# An antibody Fv at the surface of the ribonuclease VapC

The target, the bacterial ribonuclease VapC: MLHMLDTDTASYLIKGKSLAIEAKLAALAPSAVCVSVMTRAELQYGLKRLPADHRLHLAVRQFLKIVRILPWDTDAADWYAEIRHQLVSTGQPIGEMDMMIAAHALSAGAVLVTNNSRHYERIEAPLILENWA

The starting antibody Fv: VH: EVQLVQSGAEVKKPGESLKISCKGSGYTLFFPRIGWVRQMPGKGLEWMGMIELEFSETYYSEKFKVQVTISADKSISTAYLQWSSLKASDTAMYYCARLILFAPQVNQYWGQGTLVTVSS VL: DIVMTQTPLSLSVTPGQPASISCRSSQSLKIDDDDDGLHWYLQKPGQSPQLLIYEAKNRSSGVPDRFSGSGSGTDFTLKISRVEAEDVGVYYCMQSVVIRPTFGQGTKVEIK

Modelled complex:
Amino acid sequence: MLHMLDTDTASYLIKGKSLAIEAKLAALAPSAVCVSVMTRAELQYGLKRLPADHRLHLAVRQFLKIVRILPWDTDAADWYAEIRHQLVSTGQPIGEMDMMIAAHALSAGAVLVTNNSRHYERIEAPLILENWA
Amino acid sequence: EVQLVQSGAEVKKPGESLKISCKGSGYTLFFPRIGWVRQMPGKGLEWMGMIELEFSETYYSEKFKVQVTISADKSISTAYLQWSSLKASDTAMYYCARLILFAPQVNQYWGQGTLVTVSS
Amino acid sequence: DIVMTQTPLSLSVTPGQPASISCRSSQSLKIDDDDDGLHWYLQKPGQSPQLLIYEAKNRSSGVPDRFSGSGSGTDFTLKISRVEAEDVGVYYCMQSVVIRPTFGQGTKVEIK
């Protein structure tokens, strides 16, 4: 089963803030864990605001070298349109990047790993959630 | 349990080569980064450099980058510190450590030290 | 490199009395709004260094509550509220804000 980490979970892992997340990843094959290219975008943007010698430059670079990074494709785009329509129609907005990542998990057939299930539970599409924290 | 086990004490003569080792164990998603710290007799701690084991990426203190070579064998989770030609001034205790870059409460382990004595 | 300056370099303390060690850095050690990449180590005689305080103010597991850390930015302090015989050794501050960490010179704490 493929597991897609949301940006906050990936950030927690990169910063080393959770033994539980590290233990879960140690129990999985490397091929069973991925991130969206949108998570790569958010992590790289976060580095732009930091001094060039900040320790996170190394940590993020090394994480992005070993994790599978999935391209956001037309299947993700179709799921995004469905998700956005549903959330807007029901007055339950979530963040743009959160919608893009959820759509990506659906298109990839992945379990979305997040510590903020409240946002994603509003989505009616069959998104499977796990919290590793 | 994370552990760092270093090779035994060495007594050498000036001009000889030496390679000391640090073997690590424990759980991690990220491959361990092993740093080397020198402590000359009666002196403080000096960070020499480190290696990230998966890609063998090395980072040296400016002081040490031409004096030693840091390497690793990732298949046995072992880092090495190596001199091509020892000097008497290399006499020191050498520690390996998983230094704090991230998650300090889980990545703060020191080896037992390797005493290197270089004398005529 | 970030220069770490400790004062005093030597401290002789009567048992049961407080001790205070200062560490100053050549540039800010802030990681984010709440955290500083400054850590304190104790090297007891004949032993490897061991972590006492991480990220300026957090005690490592098993460290007695008589040890406390404070400060932010460039100025940091380690305090021992009542020094005991087992507290003798050399105390080091270390920064890990950048890829290449650096240590302070060390402060030797002795019982007089």

The site was largely helical. It combined hydrophobic residues such as Leu13, Ile14, Leu25, Phe63 and Ile66 with basic ones such as Lys17, Arg55, Arg61 and Lys65, and included a loop carrying Asp53 and His54. Antibody residues take the prefix H: (heavy) or L: (light) and are numbered sequentially along each chain; unprefixed residues belong to the target. All structures and changes in binding came from computation, not from measurement.

## The CDR3 loops

The first design, L:p.Val97Ala in CDR-L3, outperformed the starting Fv in silico. The starting Fv had no reliably modelled position on the target, whereas the variant settled with L:Ala97 just grazing Arg55. Removing the branched side chain may have let the loop approach that arginine. This design became the current lead.

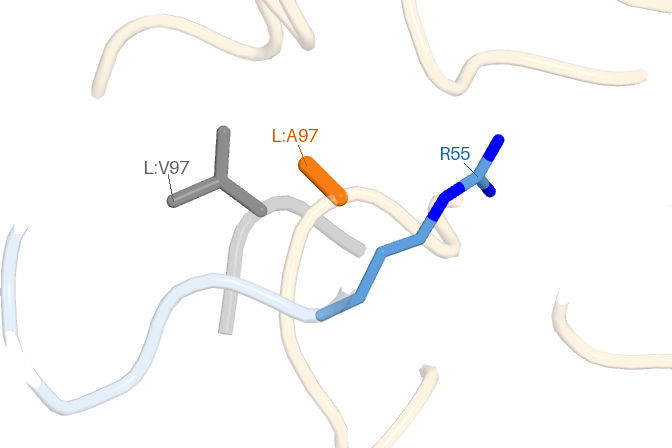
L:p.Val97Ala beside Arg55, with the old side chain in gray, the new one in orange and target residues in blue. Dashes in these pictures mark polar contacts in a single prediction; a bond that most other predictions lack is treated as absent in the text.

In CDR-H3, H:p.Phe102Arg was predicted to be harmful. The phenylalanine had rested against Leu13, Ile14 and Ala59, and with arginine the complex could no longer be modelled with confidence. A charged group was probably a poor match for this hydrophobic patch, and the substitution was dropped.

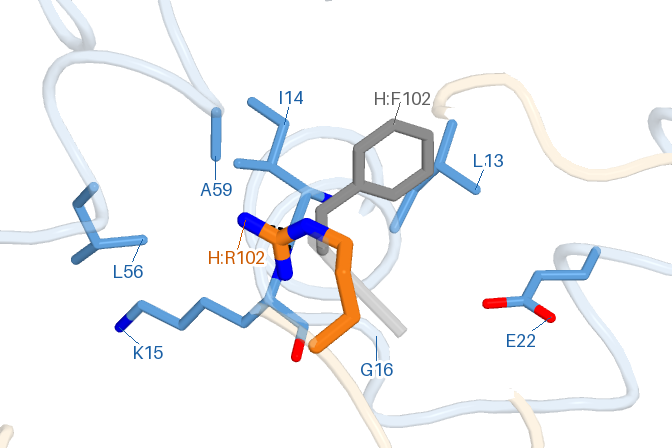
H:p.Phe102Arg among target residues including Leu13, Ile14 and Ala59.

A design combining H:p.Met50Phe in CDR-H2 with H:p.Ala103His and H:p.Pro104Asp in CDR-H3 roughly matched the current lead in silico. H:Phe50 leaned on Leu58, which methionine had only brushed. H:His103 hydrogen-bonded to the Gly16 backbone and lay against Gly16, Leu19 and Glu22, where alanine had made little contact. However, H:Asp104 gave up the proline's contact with Gly16, and L:Ser96 lost a hydrogen bond to Arg55. Gains and losses may have cancelled, and none of the substitutions was kept.

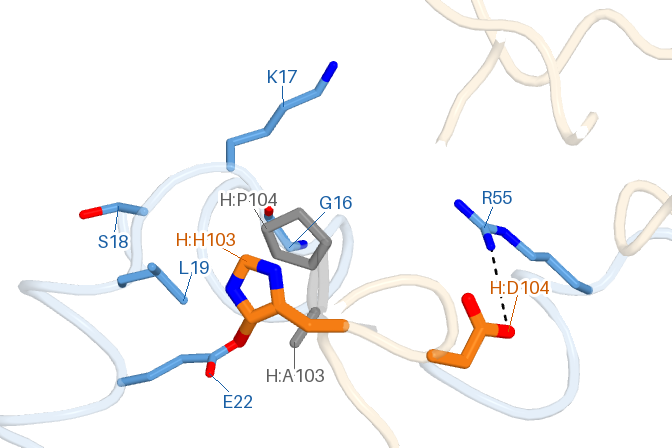
H:p.Ala103His and H:p.Pro104Asp near Gly16, Leu19, Glu22 and Arg55.

## CDR-H1 and the CDR3 loops

H:p.Phe31Tyr in CDR-H1 was predicted to be harmless. The phenylalanine had touched Ile66, while tyrosine found no lasting partner, suggesting that this contact contributed little. The current lead stayed as it was.

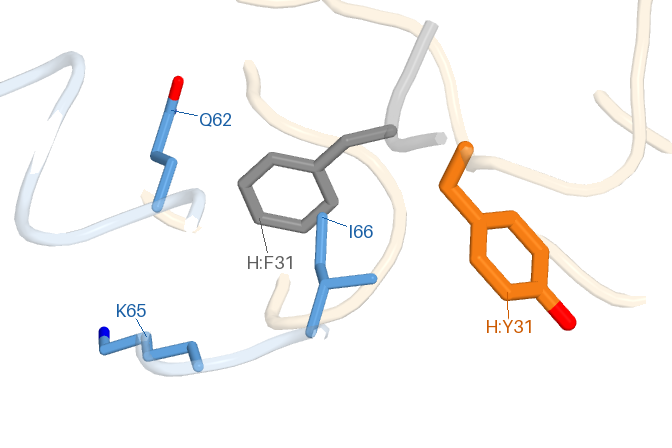
H:p.Phe31Tyr with Gln62, Lys65 and Ile66.

With L:p.Val98Gln in CDR-L3, predicted binding was essentially unchanged. Valine's van der Waals contact with Asp53 gave way to a hydrogen bond to the same residue. Such bonds compete with water, which may explain the even trade. Valine was retained.

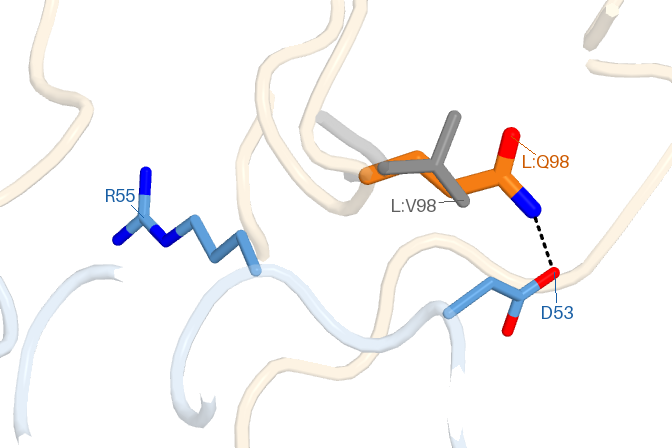
L:p.Val98Gln beside Asp53 and Arg55.

The CDR-H3 substitution H:p.Pro104Tyr underperformed in silico and was set aside. Proline had sat against Gly16, and the tyrosine variant had no dependable binding mode. Since aspartate had been tolerated here, albeit alongside other substitutions, the ring's bulk seemed a likelier cause than the loss of proline alone.

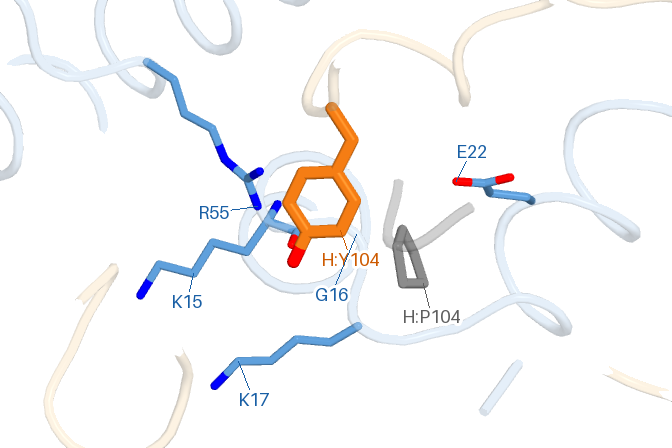
H:p.Pro104Tyr laid onto the earlier design's pose, near Lys15, Gly16 and Arg55.

Back in CDR-H1, H:p.Phe30Tyr was predicted to be neutral. The phenylalanine had nestled against Leu25 and Ile66, and tyrosine reached Leu13 and Phe63 as well. Either ring apparently suited this hydrophobic surface, so the wider reach brought no clear benefit. The substitution was not carried forward.

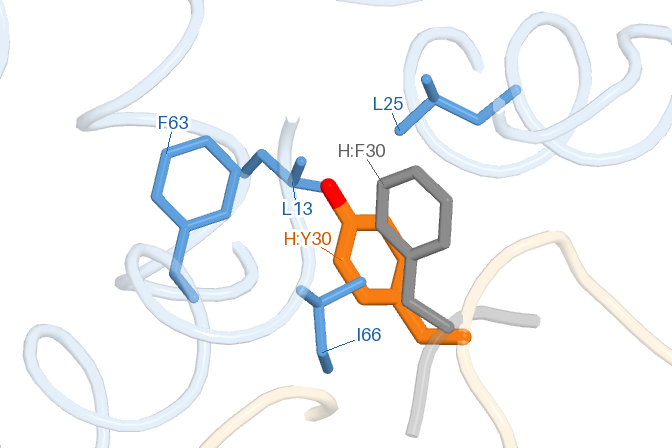
H:p.Phe30Tyr with Leu13, Leu25, Phe63 and Ile66.

## The light chain at Lys17 and Asp53

Together, L:p.Asp34Glu in CDR-L1 and L:p.Ser96Ala and L:p.Val98Leu in CDR-L3 were predicted to be helpful. L:Glu34 formed a salt bridge with Lys17, where the shorter aspartate had lacked a stable partner. L:Ala96 kept the backbone hydrogen bond to Arg55 but lost serine's additional one. L:Leu98 touched Asp53 as valine had, now joined by L:Ile99, while L:Ile31 lost a backbone hydrogen bond to His54.

The salt bridge was a plausible contributor, but no substitution was tested alone. All three passed into the current lead.

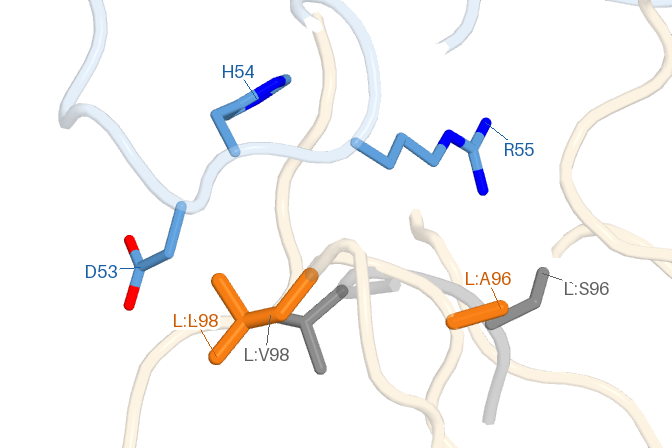
L:p.Val98Leu and L:p.Ser96Ala beside Asp53, His54 and Arg55.

## CDR-H2 along the Lys65 helix

The design bearing H:p.Phe55Pro was predicted to bind far more weakly and was discarded. This CDR-H2 ring had covered Lys65 and Ile66, and with proline no convincing complex emerged. Proline both removes the aromatic surface and restricts the backbone, and either could have been responsible.

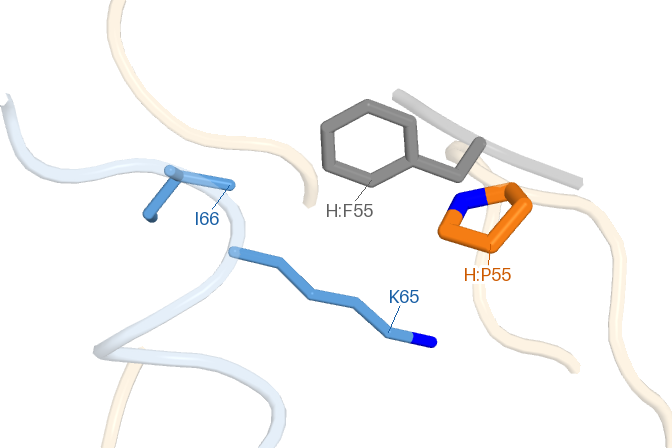
H:p.Phe55Pro next to Lys65 and Ile66.

Combining H:p.Phe55Asp, H:p.Glu57Asp and H:p.Phe102Arg gave a design that underperformed badly in silico. In the current lead, H:Phe55 lay on Lys65 and Ile66, H:Glu57 formed salt bridges with Arg61 and Lys65, and H:Phe102 sat among Leu13, Ile14, Leu25 and Phe63. Trading both rings for charges and shortening the acid left the binding mode uncertain. The arginine had already been unfavorable alone, so the aspartates' share remained unknown. None was kept.

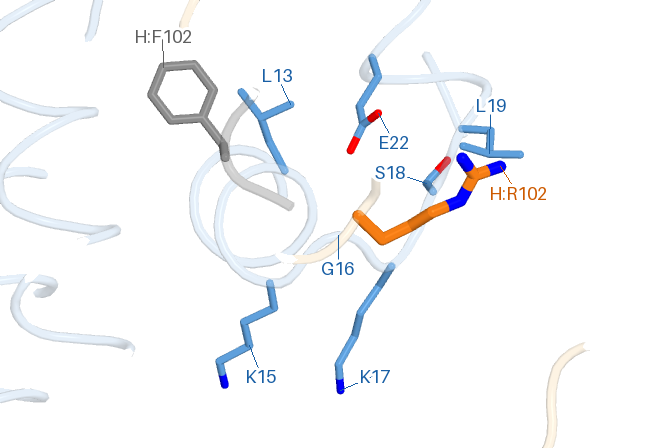
H:p.Phe102Arg laid onto the earlier design's pose, near Leu13, Gly16, Leu19 and Glu22.

## Around target Arg55

A charge reversal in CDR-L2, L:p.Glu55Arg, was predicted to be very harmful. The glutamate had formed a salt bridge with the target's Arg55, and the variant could not be reliably placed. Attraction had presumably become repulsion, and the current lead kept its glutamate.

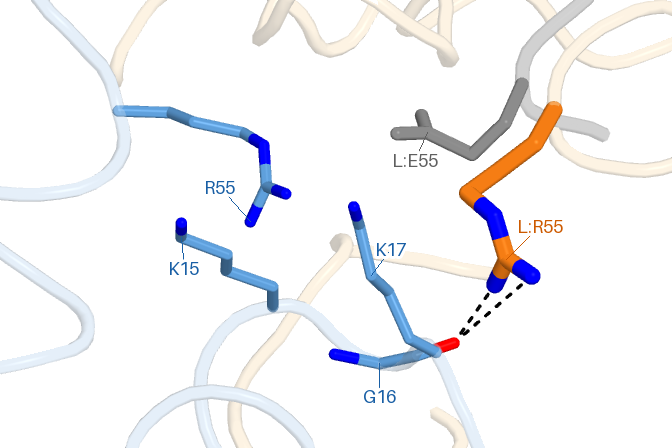
L:p.Glu55Arg with target Lys15, Gly16, Lys17 and Arg55.

Much weaker binding was predicted for the combination of H:p.Leu101Trp in CDR-H3, L:p.Gly37Arg in CDR-L1 and L:p.Ile99Val in CDR-L3. H:Leu101 had only skimmed Glu22, and L:Gly37 had been just within reach of Arg55. L:Ile99 had touched Asp53 and Leu58 and shared a main-chain hydrogen bond with Asp53. The variant yielded no trustworthy complex and was dropped. Tryptophan's bulk, a positive charge near Arg55 or valine's shorter reach might each have contributed.

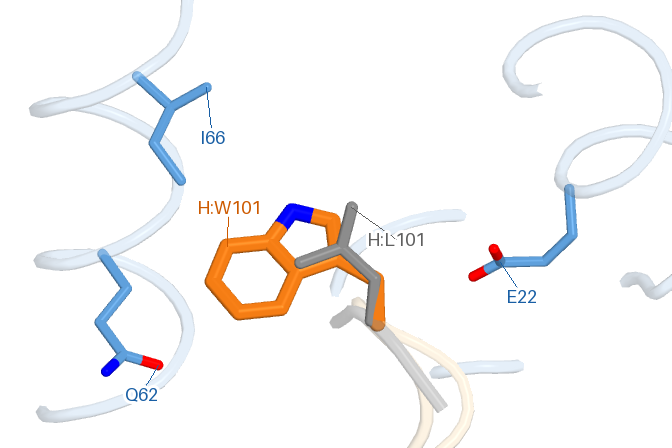
H:p.Leu101Trp with Glu22, Gln62 and Ile66.

L:p.Ile31Val in CDR-L1 outperformed the current lead in silico by a wide margin and replaced it. Isoleucine had contacted His54 and Arg55, whereas valine, one carbon smaller, touched only Arg55. The contacts alone did not explain so large a gain, though relief of crowding near His54 was a possibility.

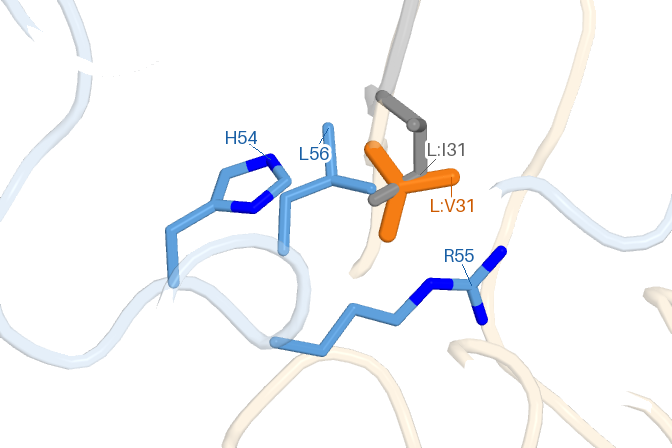
L:p.Ile31Val beside His54, Arg55 and Leu56.

The design with H:p.Ile100Trp in CDR-H3 and L:p.Ala96Tyr and L:p.Ala97His in CDR-L3 was predicted to bind much more weakly. H:Ile100 had made marginal contact with Leu19, and both alanines had held Arg55 through backbone hydrogen bonds. With the rings installed, no dependable pose remained. They may have kept the loops too far from the target, although their individual effects could not be separated. The current lead stood.

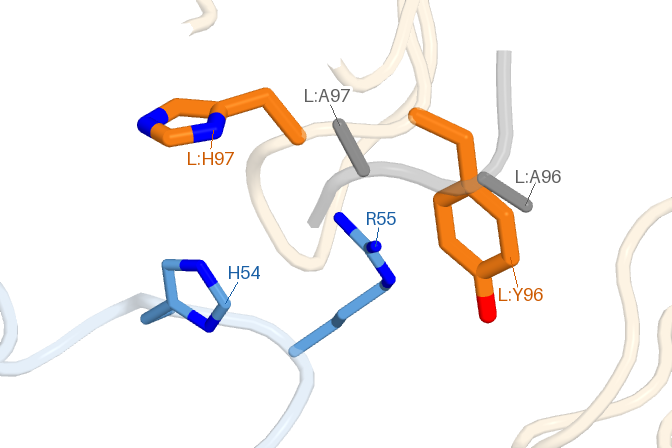
L:p.Ala97His and L:p.Ala96Tyr near His54 and Arg55.

## CDR-H3 beside Lys15 and Gly16

H:p.Ala103Glu underperformed severely in silico. Alanine had shared a main-chain hydrogen bond with Ile14 and fitted against Lys15 and Arg55, while glutamate merely grazed Gly16. The antibody shifted: H:Arg33 gained contact with Leu58 and a hydrogen bond to Gln62, which H:Glu52 also reached, but H:Thr28, H:Phe30 and H:Phe31 parted from Ala26, Pro30 and Ile66, respectively.

Histidine had been tolerated here in an earlier combination, so burying a charge may have mattered more than size alone. Alanine was retained.

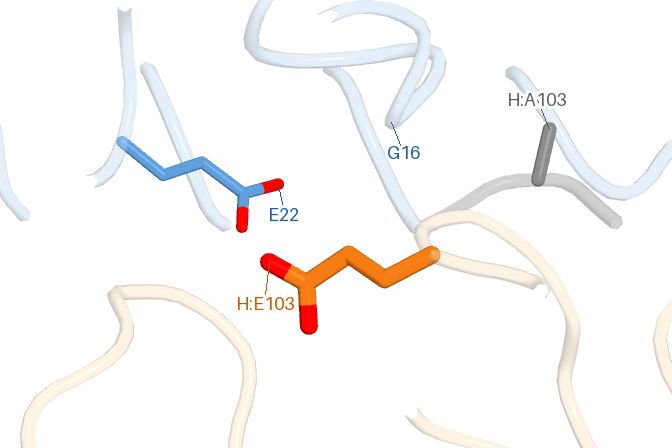
H:p.Ala103Glu near Gly16 and Glu22, with the old binder laid onto the new pose.

At the next position, H:p.Pro104Ile was predicted to be strongly harmful and was not kept. Isoleucine preserved the proline's contacts with Lys15 and Gly16 but not with Arg55. H:Ala103 also lost Arg55, and H:Thr28 lost Ala26. As with tyrosine, a bulkier side chain seemed to fit this part of the loop poorly.

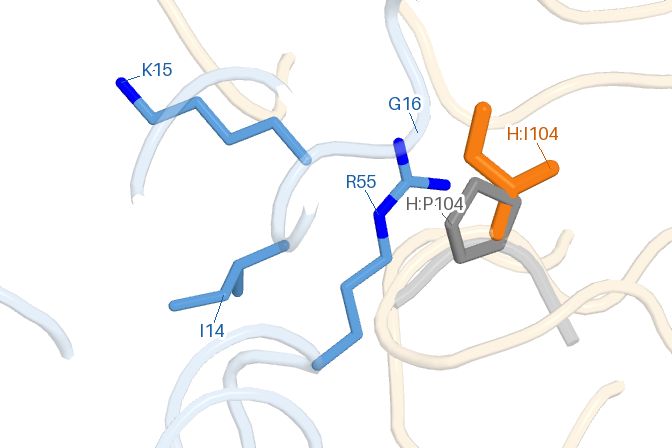
H:p.Pro104Ile with Ile14, Lys15, Gly16 and Arg55.

## The whole interface

The best design overall: VH: EVQLVQSGAEVKKPGESLKISCKGSGYTLFFPRIGWVRQMPGKGLEWMGMIELEFSETYYSEKFKVQVTISADKSISTAYLQWSSLKASDTAMYYCARLILFAPQVNQYWGQGTLVTVSS VL: DIVMTQTPLSLSVTPGQPASISCRSSQSLKVDDEDDGLHWYLQKPGQSPQLLIYEAKNRSSGVPDRFSGSGSGTDFTLKISRVEAEDVGVYYCMQAALIRPTFGQGTKVEIK

It carried L:p.Ile31Val, L:p.Asp34Glu, L:p.Ser96Ala, L:p.Val97Ala and L:p.Val98Leu, with the heavy chain unchanged. Its interface was modelled with confidence, and it was predicted to bind far more tightly than the starting Fv.

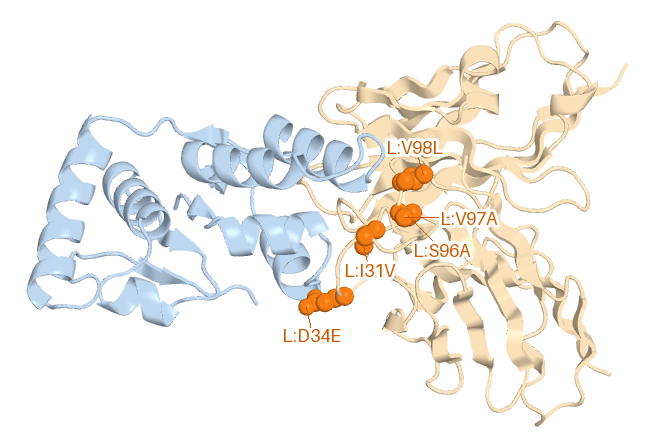
The final complex, with the target in pale blue, the binder in pale orange and side chains that differ from the start as orange spheres.

On the hydrophobic helices, the predictions favored aromatic side chains: H:Phe102 against Leu13, Ile14 and Phe63, H:Phe55 against Lys65 and Ile66, and phenylalanine or tyrosine at H:30. Opposite the basic residues they favored acids, with L:Glu55 facing Arg55, H:Glu57 facing Arg61 and Lys65, and L:Asp32, L:Glu34 and L:Asp35 surrounding Lys17. Of these acids, only L:Glu55 was tested alone.

Close to Arg55, the preference was for compact residues: L:Val31, H:Pro104, and alanines at L:96, L:97 and H:103, where backbone hydrogen bonds reached Arg55 or Ile14. The predictions argued against replacing the rings at H:55 or H:102, putting a positive charge opposite Arg55, placing glutamate at H:103, and adding bulk at H:104 or L:97.